A binder at this site had to cover nonpolar side chains from helices and strands while accommodating the charged and polar groups among them. The target was a putative quinol monooxygenase from Burkholderiales, possibly a single domain of it, and the starting design was a 78-residue helical minibinder.

Target: MILVIARAAIRPGMHRKLRDIAHALQHEHAPHEDGCLQYDTFIDGDTLVILDQWRDQTALDAHLQAPHVVRYAPQIKDCVVDGRIDLQIVHANEVNFLQF

Starting design: SEKEEGVRFATEFTVQALMHTSSESIAEDNADSLRDIVRKNPDAREYVLDALDEALEDGELRDFVREAIRELRDDLRQ

The two are predicted to dock like this:
């Protein structure tokens, strides 16, 4: 399983546009992507965070090449300071979603 | 175009994942992902080759990463 955490600083004036893109990725597209185990987006002040989890490399590759990602990725890059997206990639043997 | 920019985004993501892994199997998986990008998007071949040449300028690459990039570059040049 592959967990990706993306963080980016939002350019002044871009918060609404970036929120609309993040909402589309999370609610309109991710539920239909095979091998997507999680896709959460949130904005904390001037920081976008995307937390997404993929069953394997094949699922992640399919996501990165999907028509909606191909369309939105350049727009995300335009909404963030210096076009910079900071990534943390975690390869995990086991993930559990629990409540108590 | 949006397609070309999106393919470049996927390429840059995958090159960064390849460059920074401590795992030979993860390096091979990401190298295979780059082969697949070029297979599905032949027009991106030169962009991917340029990204690999730039990656090889990094003096801090692990030996197995550098070798995987060289092998991938040679495969894509054929």
């Amino acid at each position: 399983m592959i967990l990706v955490i993306a963080r980016a600083a939002i350019r002044p004036g871009m918060h609404r546009k970036l929120r609309d893109i993040a909402h589309a990725l999370q609610h309109e597209h991710a539920p239909h992507e095979d091998g997507c185990l999680q896709y959460d987006t949130f904005i904390d002040g001037d920081t976008l965070v995307i937390l997404d989890q993929w069953r394997d490399q094949t699922a992640l590759d399919a996501h990165l090449q999907a028509p909606h990602v191909v369309r939105y990725a350049p727009q995300i890059k335009d909404c963030v300071v210096d076009g910079r997206i900071d990534l943390q990639i975690v390869h995990a043997n086991e993930v559990n979603f629990l409540q108590f | 175009s949006e397609k070309e920019e999106g393919v470049r985004f996927a390429t840059e993501f995958t090159v960064q994942a390849l460059m920074h892994t401590s795992s030979e199997s993860i390096a091979e998986d990401n190298a295979d992902s780059l082969r697949d990008i070029v297979r599905k998007n032949p027009d991106a071949r030169e962009y991917v080759l340029d990204a690999l040449d730039e990656a090889l300028e990094d003096g801090e690459l692990r030996d197995f990463v550098r070798e995987a990039i060289r092998e991938l570059r040679d495969d894509l040049r054929q």

All structures and binding effects described here were computed, and none was measured in a laboratory. Every mutation was made in the binder, and each design was compared with the working design, the best obtained up to that point.

## Design 1: F13A and D36Y

With F13A and D36Y, the target was predicted to be held far more weakly. F13, in the binder's first helix, had packed against target V4, L60, L64, L87 and I89, while D36 in the second helix had grazed target Q65. Alanine probably left that nonpolar patch uncovered, but the mutant could not be placed reliably and the two effects were inseparable.

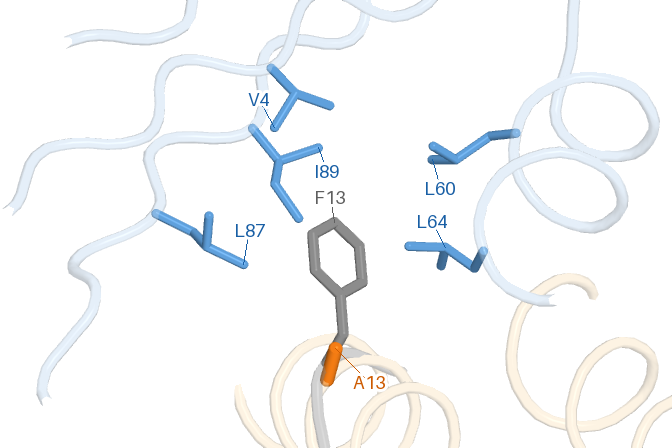
F13A beside target V4, L60, L64, L87 and I89, with the old side chain gray, the new one orange and target residues blue. Dashes in these pictures mark polar contacts in a single prediction; the text goes by what most predictions agree on, which may be fewer bonds.

## Design 2: K3D

Relative to the working design, predicted binding persisted essentially unchanged with K3D. Both side chains rested on target V70, suggesting that charge mattered little here. The mutation was not kept.

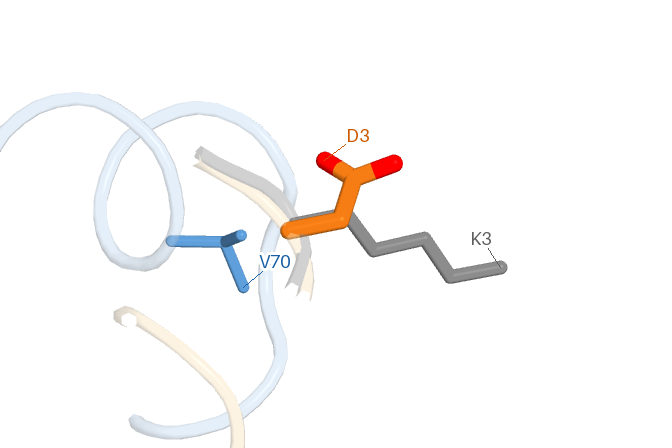
K3D beside target V70.

## Design 3: A10W and N30G

When A10W and N30G were made, binding was expected to be far poorer. A10 had sat against target L64, and N30 had brushed target Q57. Tryptophan may have crowded the interface and glycine may have loosened the second helix, but the mutant's position was too uncertain to tell.

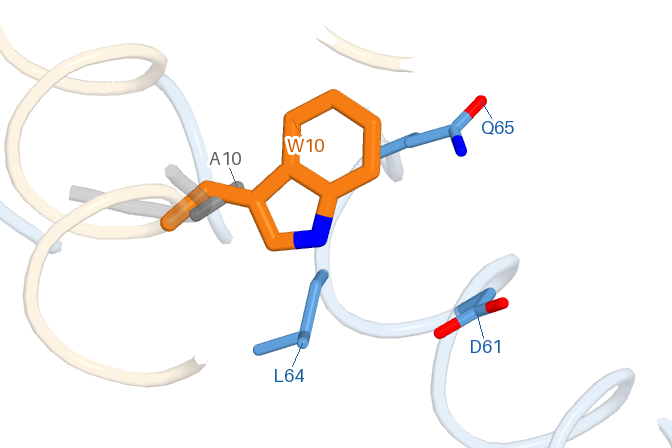
A10W beside target D61, L64 and Q65.

## Design 4: E2K and F13L

The modelled interaction with the target suffered with E2K and F13L. Lysine put a positive charge where E2 had lain against target R71, and leucine replaced the ring on the nonpolar patch. Either could have contributed, and no dependable binding geometry emerged.

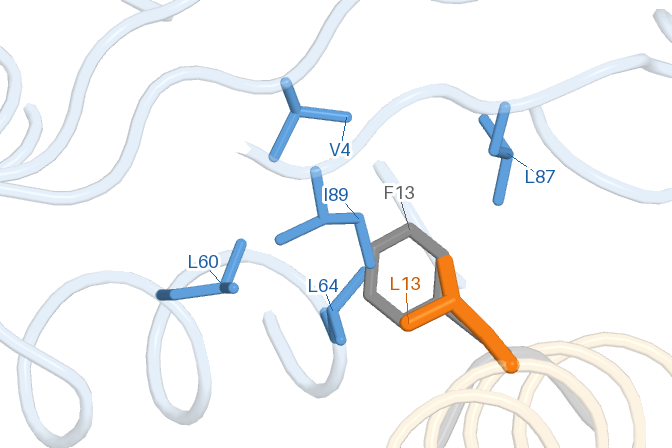
F13L beside target V4, L60, L64, L87 and I89.

## Design 5: N41H

Predicted affinity after N41H was about the same. This loop residue only skimmed target Q65 before and after, although binder D29 gained contact with target Q57. The starting sequence remained the working design.

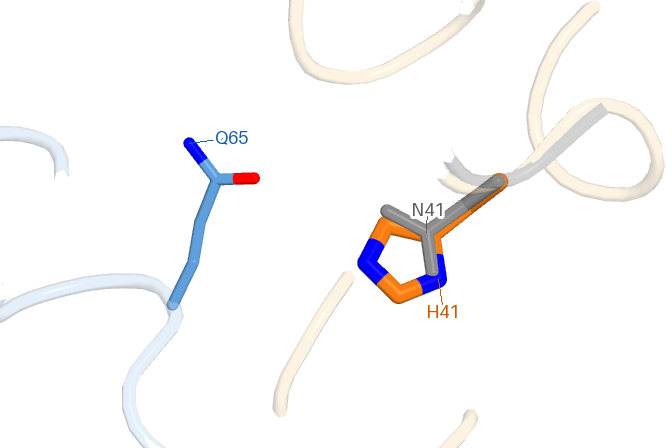
N41H beside target Q65.

## Design 6: F13Q

With F13Q, the target was predicted to be held more weakly. Glutamine still reached target L64 and L87 but lost V4, L60 and I89. Its narrower, polar side chain presumably covered this hydrophobic surface poorly.

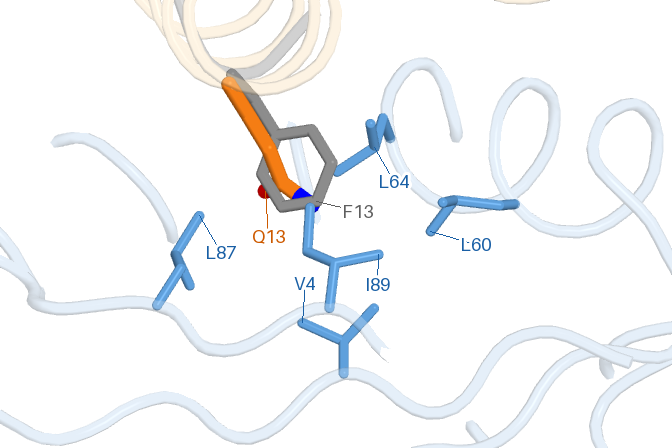
F13Q beside target V4, L60, L64, L87 and I89.

## Design 7: G6A and S33D

Computed binding deteriorated sharply with G6A and S33D. G6 had lightly touched target V70 and P74, and S33 had hydrogen-bonded to target D61. An added methyl group may not have fitted, or the two aspartates may have repelled each other; the unreliable model left both possibilities open.

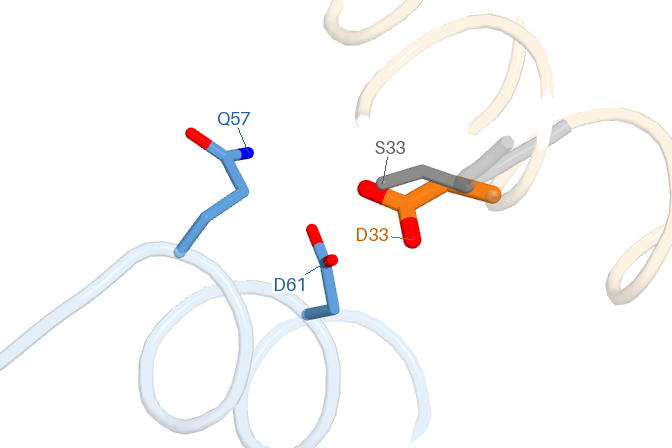
S33D beside target Q57 and D61.

## Design 8: T11V

When T11V was made, binding was expected to be better. Neither residue touched the target consistently, so contacts did not explain the gain. Exchanging a hydroxyl for a methyl group may have helped the binder's own packing. This became the working design.

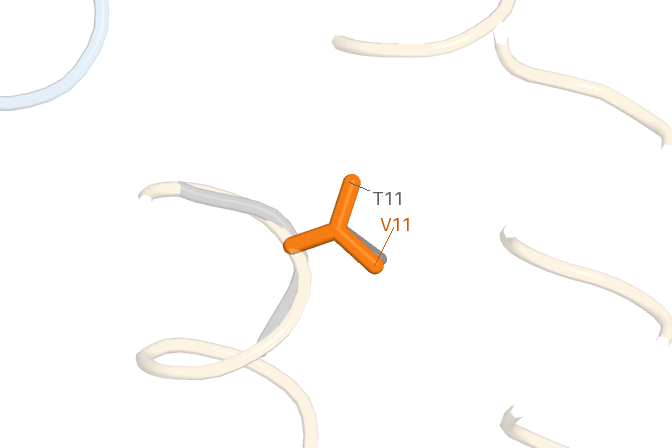
T11V, with no target residue close enough to be drawn.

## Design 9: V7T

The modelled interaction was largely unaffected by V7T. Valine and the similarly shaped threonine both made only marginal contact with target V70, which may explain the tolerance of a hydroxyl. V7 was retained.

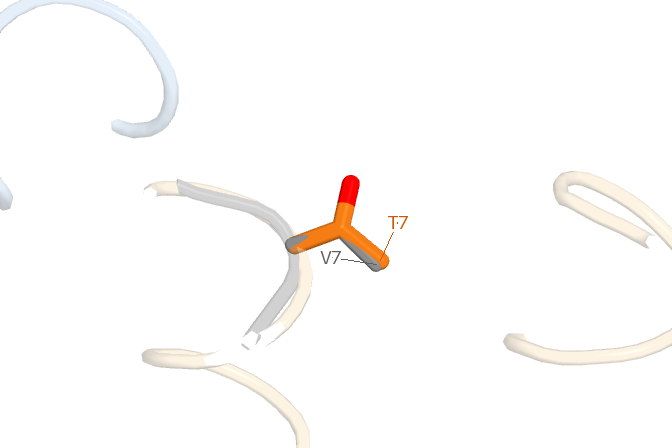
V7T, with no target residue close enough to be drawn.

## Design 10: F9Y and I37T

Predicted affinity after F9Y and I37T was greatly reduced. In the first helix, tyrosine kept the contacts of F9 with target A73 and K77 but lost I85, perhaps because its hydroxyl suited that nonpolar neighbor poorly. Binder position 37 exchanged packing on target Q65 for a hydrogen bond to it. Neither mutation could be blamed individually.

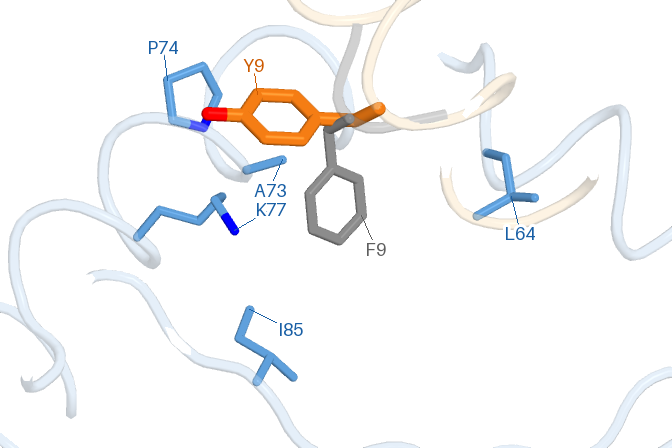
F9Y beside target L64, A73, P74, K77 and I85.

## Design 11: F13V and D29H

With F13V and D29H, the target was predicted to be held far more weakly. Valine reached only target L64 and L87, and binder F9 lost target K77 and I85. Histidine packed on target Q57, which D29 had merely grazed, and hydrogen-bonded to target D61. Those additions apparently did not offset the lost nonpolar packing.

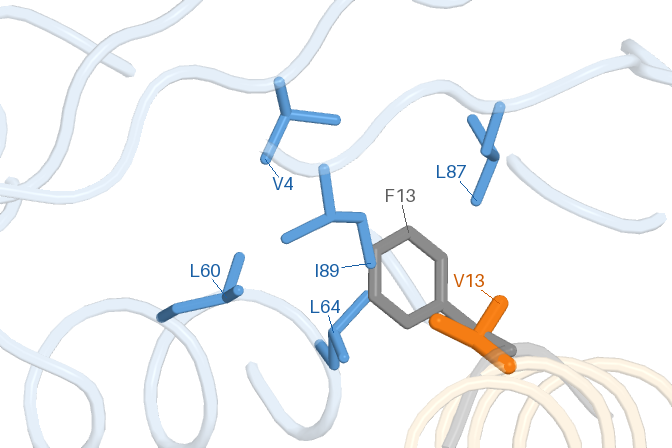
F13V beside target V4, L60, L64, L87 and I89.

## Design 12: F13L

Computed binding deteriorated sharply with F13L alone. Like glutamine and valine, leucine kept target L64 and L87 but missed V4, L60 and I89. Hydrophobicity thus seemed insufficient without the reach and breadth of the phenyl ring.

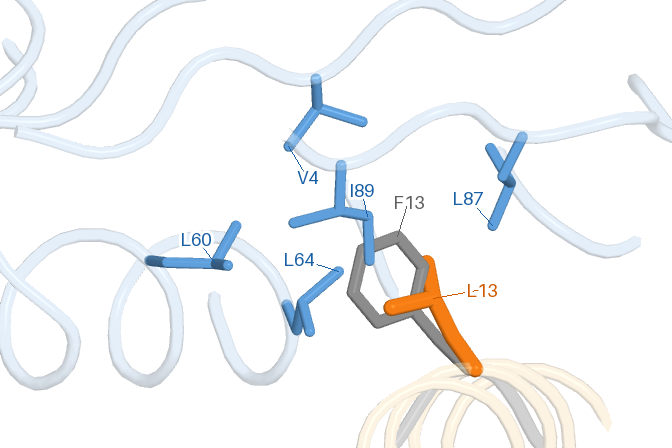
F13L beside target V4, L60, L64, L87 and I89.

## Design 13: K3H and V7I

When K3H and V7I were made, binding was expected to be better. Histidine rested on target V70 as lysine had, and isoleucine, like valine, only brushed it. These unchanged contacts neither explained the gain nor showed which mutation produced it. Both joined T11V in the working design.

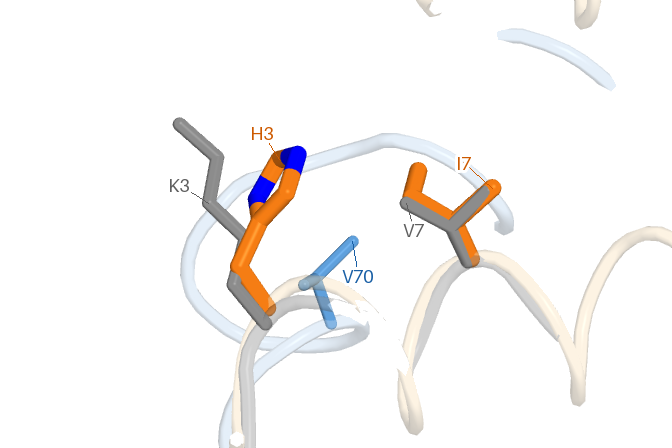
K3H and V7I beside target V70.

## Design 14: E5R and N41H

The modelled interaction benefited from E5R and N41H, and both were carried forward. In the first helix, arginine kept the packing of E5 on target P74, added a hydrogen bond to its backbone and formed a salt bridge with target D78. H41 now hydrogen-bonded to target Q65. The earlier neutral result for N41H pointed toward the arginine, but that design had a different background and lacked the Q65 bond, so both may have contributed.

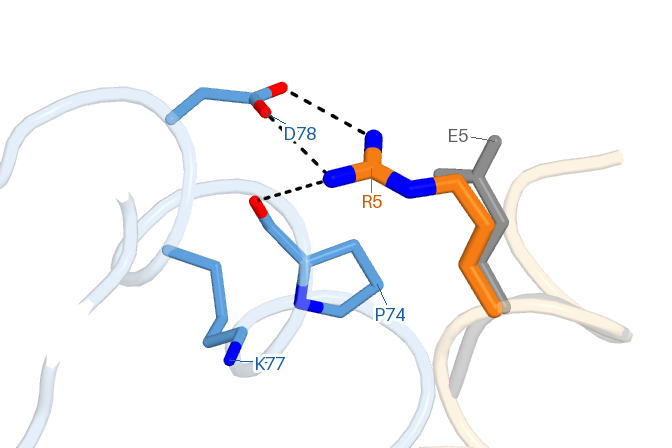
E5R beside target P74, K77 and D78.

## Design 15: A10R and F13L

Predicted affinity after A10R and F13L was greatly reduced. Arginine stayed against target L64, while leucine again reached only target L64 and L87. Binder K40 gained a hydrogen bond to target Q65, but binder F9, E12 and I37 lost their links to target I85, K77 and Q65, respectively. F13L alone had been very costly, so the effect of A10R remained unclear.

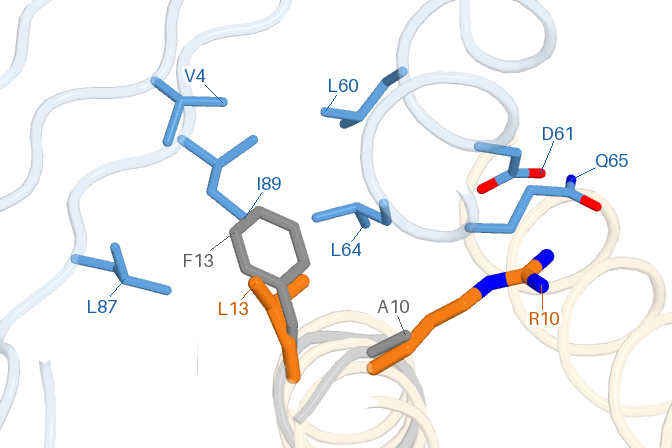
A10R and F13L beside target V4, L60, D61, L64, Q65, L87 and I89.

## Design 16: H3A and S33Y

With H3A and S33Y, the target was predicted to be held far more weakly. Alanine retained little contact with target V70. In place of the serine's bond to target D61, tyrosine packed on target D61 and Q65 and hydrogen-bonded to the D61 backbone and to Q65. Binder I37 lost its packing on Q65, possibly displaced by the ring, though either mutation could have caused the decline.

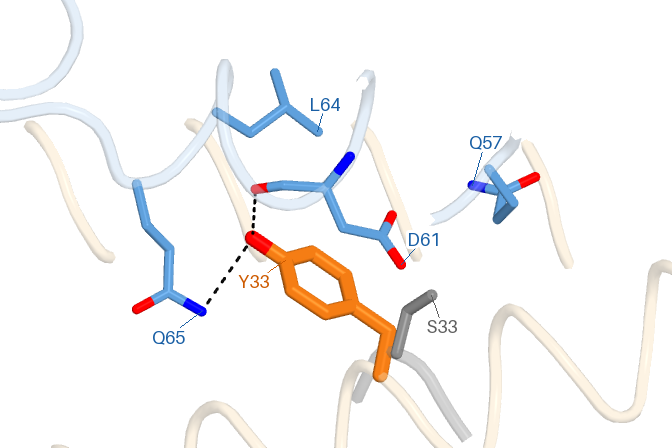
S33Y beside target Q57, D61, L64 and Q65.

## Design 17: F9L and S33I

Computed binding deteriorated sharply with F9L and S33I. Leucine kept target A73 and K77 but traded I85 for P74, and isoleucine touched target D61 without a hydrogen bond. Binder E2, E12 and F13 lost target R71, K77 and L60, respectively. Binder D29 gained target Q57, and binder D36 bonded to target Q65 but approached the like charge of D61. The interface appeared to have shifted, with neither mutation isolated as the cause.

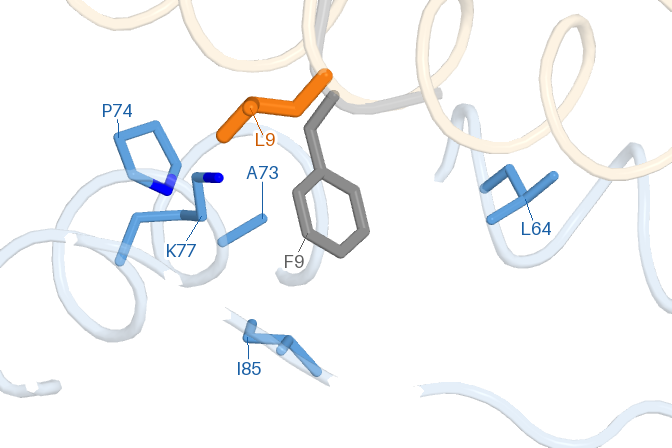
F9L beside target L64, A73, P74, K77 and I85.

## The final design and what the target favored

Design 14 was the best overall. It carried K3H, E5R, V7I, T11V and N41H, had a confidently modelled interface and was predicted to bind far better than the starting design.

Final design: SEHERGIRFAVEFTVQALMHTSSESIAEDNADSLRDIVRKHPDAREYVLDALDEALEDGELRDFVREAIRELRDDLRQ

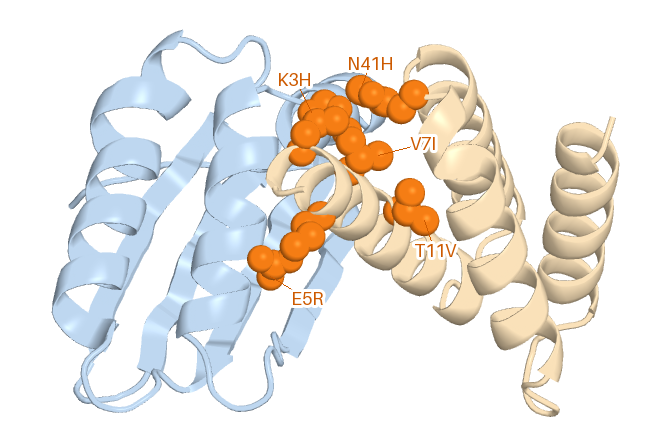
The final complex, with the target pale blue, the binder pale orange and the side chains that differ from the start as orange spheres.

The predictions most clearly favored phenylalanine at binder position 13, spanning target V4, L60, L64, L87 and I89. They also leaned toward F9 against target A73, K77 and I85, a small A10 against target L64, and S33 hydrogen-bonded to target D61, although these positions were changed only in paired mutations.

Around this core, the preferred design paired binder R5 with target D78 and the P74 backbone, E12 with target K77, and E2 with target R71, P74 and Q75. Binder I37 and H41 met target Q65, and binder I26 packed on target H91. Binder positions 3 and 7, near target V70, tolerated some variation, with histidine and isoleucine favored together, and valine was preferred at position 11 despite having no steady target contact.

The predictions argued against smaller or polar residues at position 13 and, less firmly, against replacing F9 or putting bulk or negative charge at position 33. New hydrogen bonds did not rescue designs that lost nonpolar packing; the favored design added its polar contacts with both phenylalanines in place.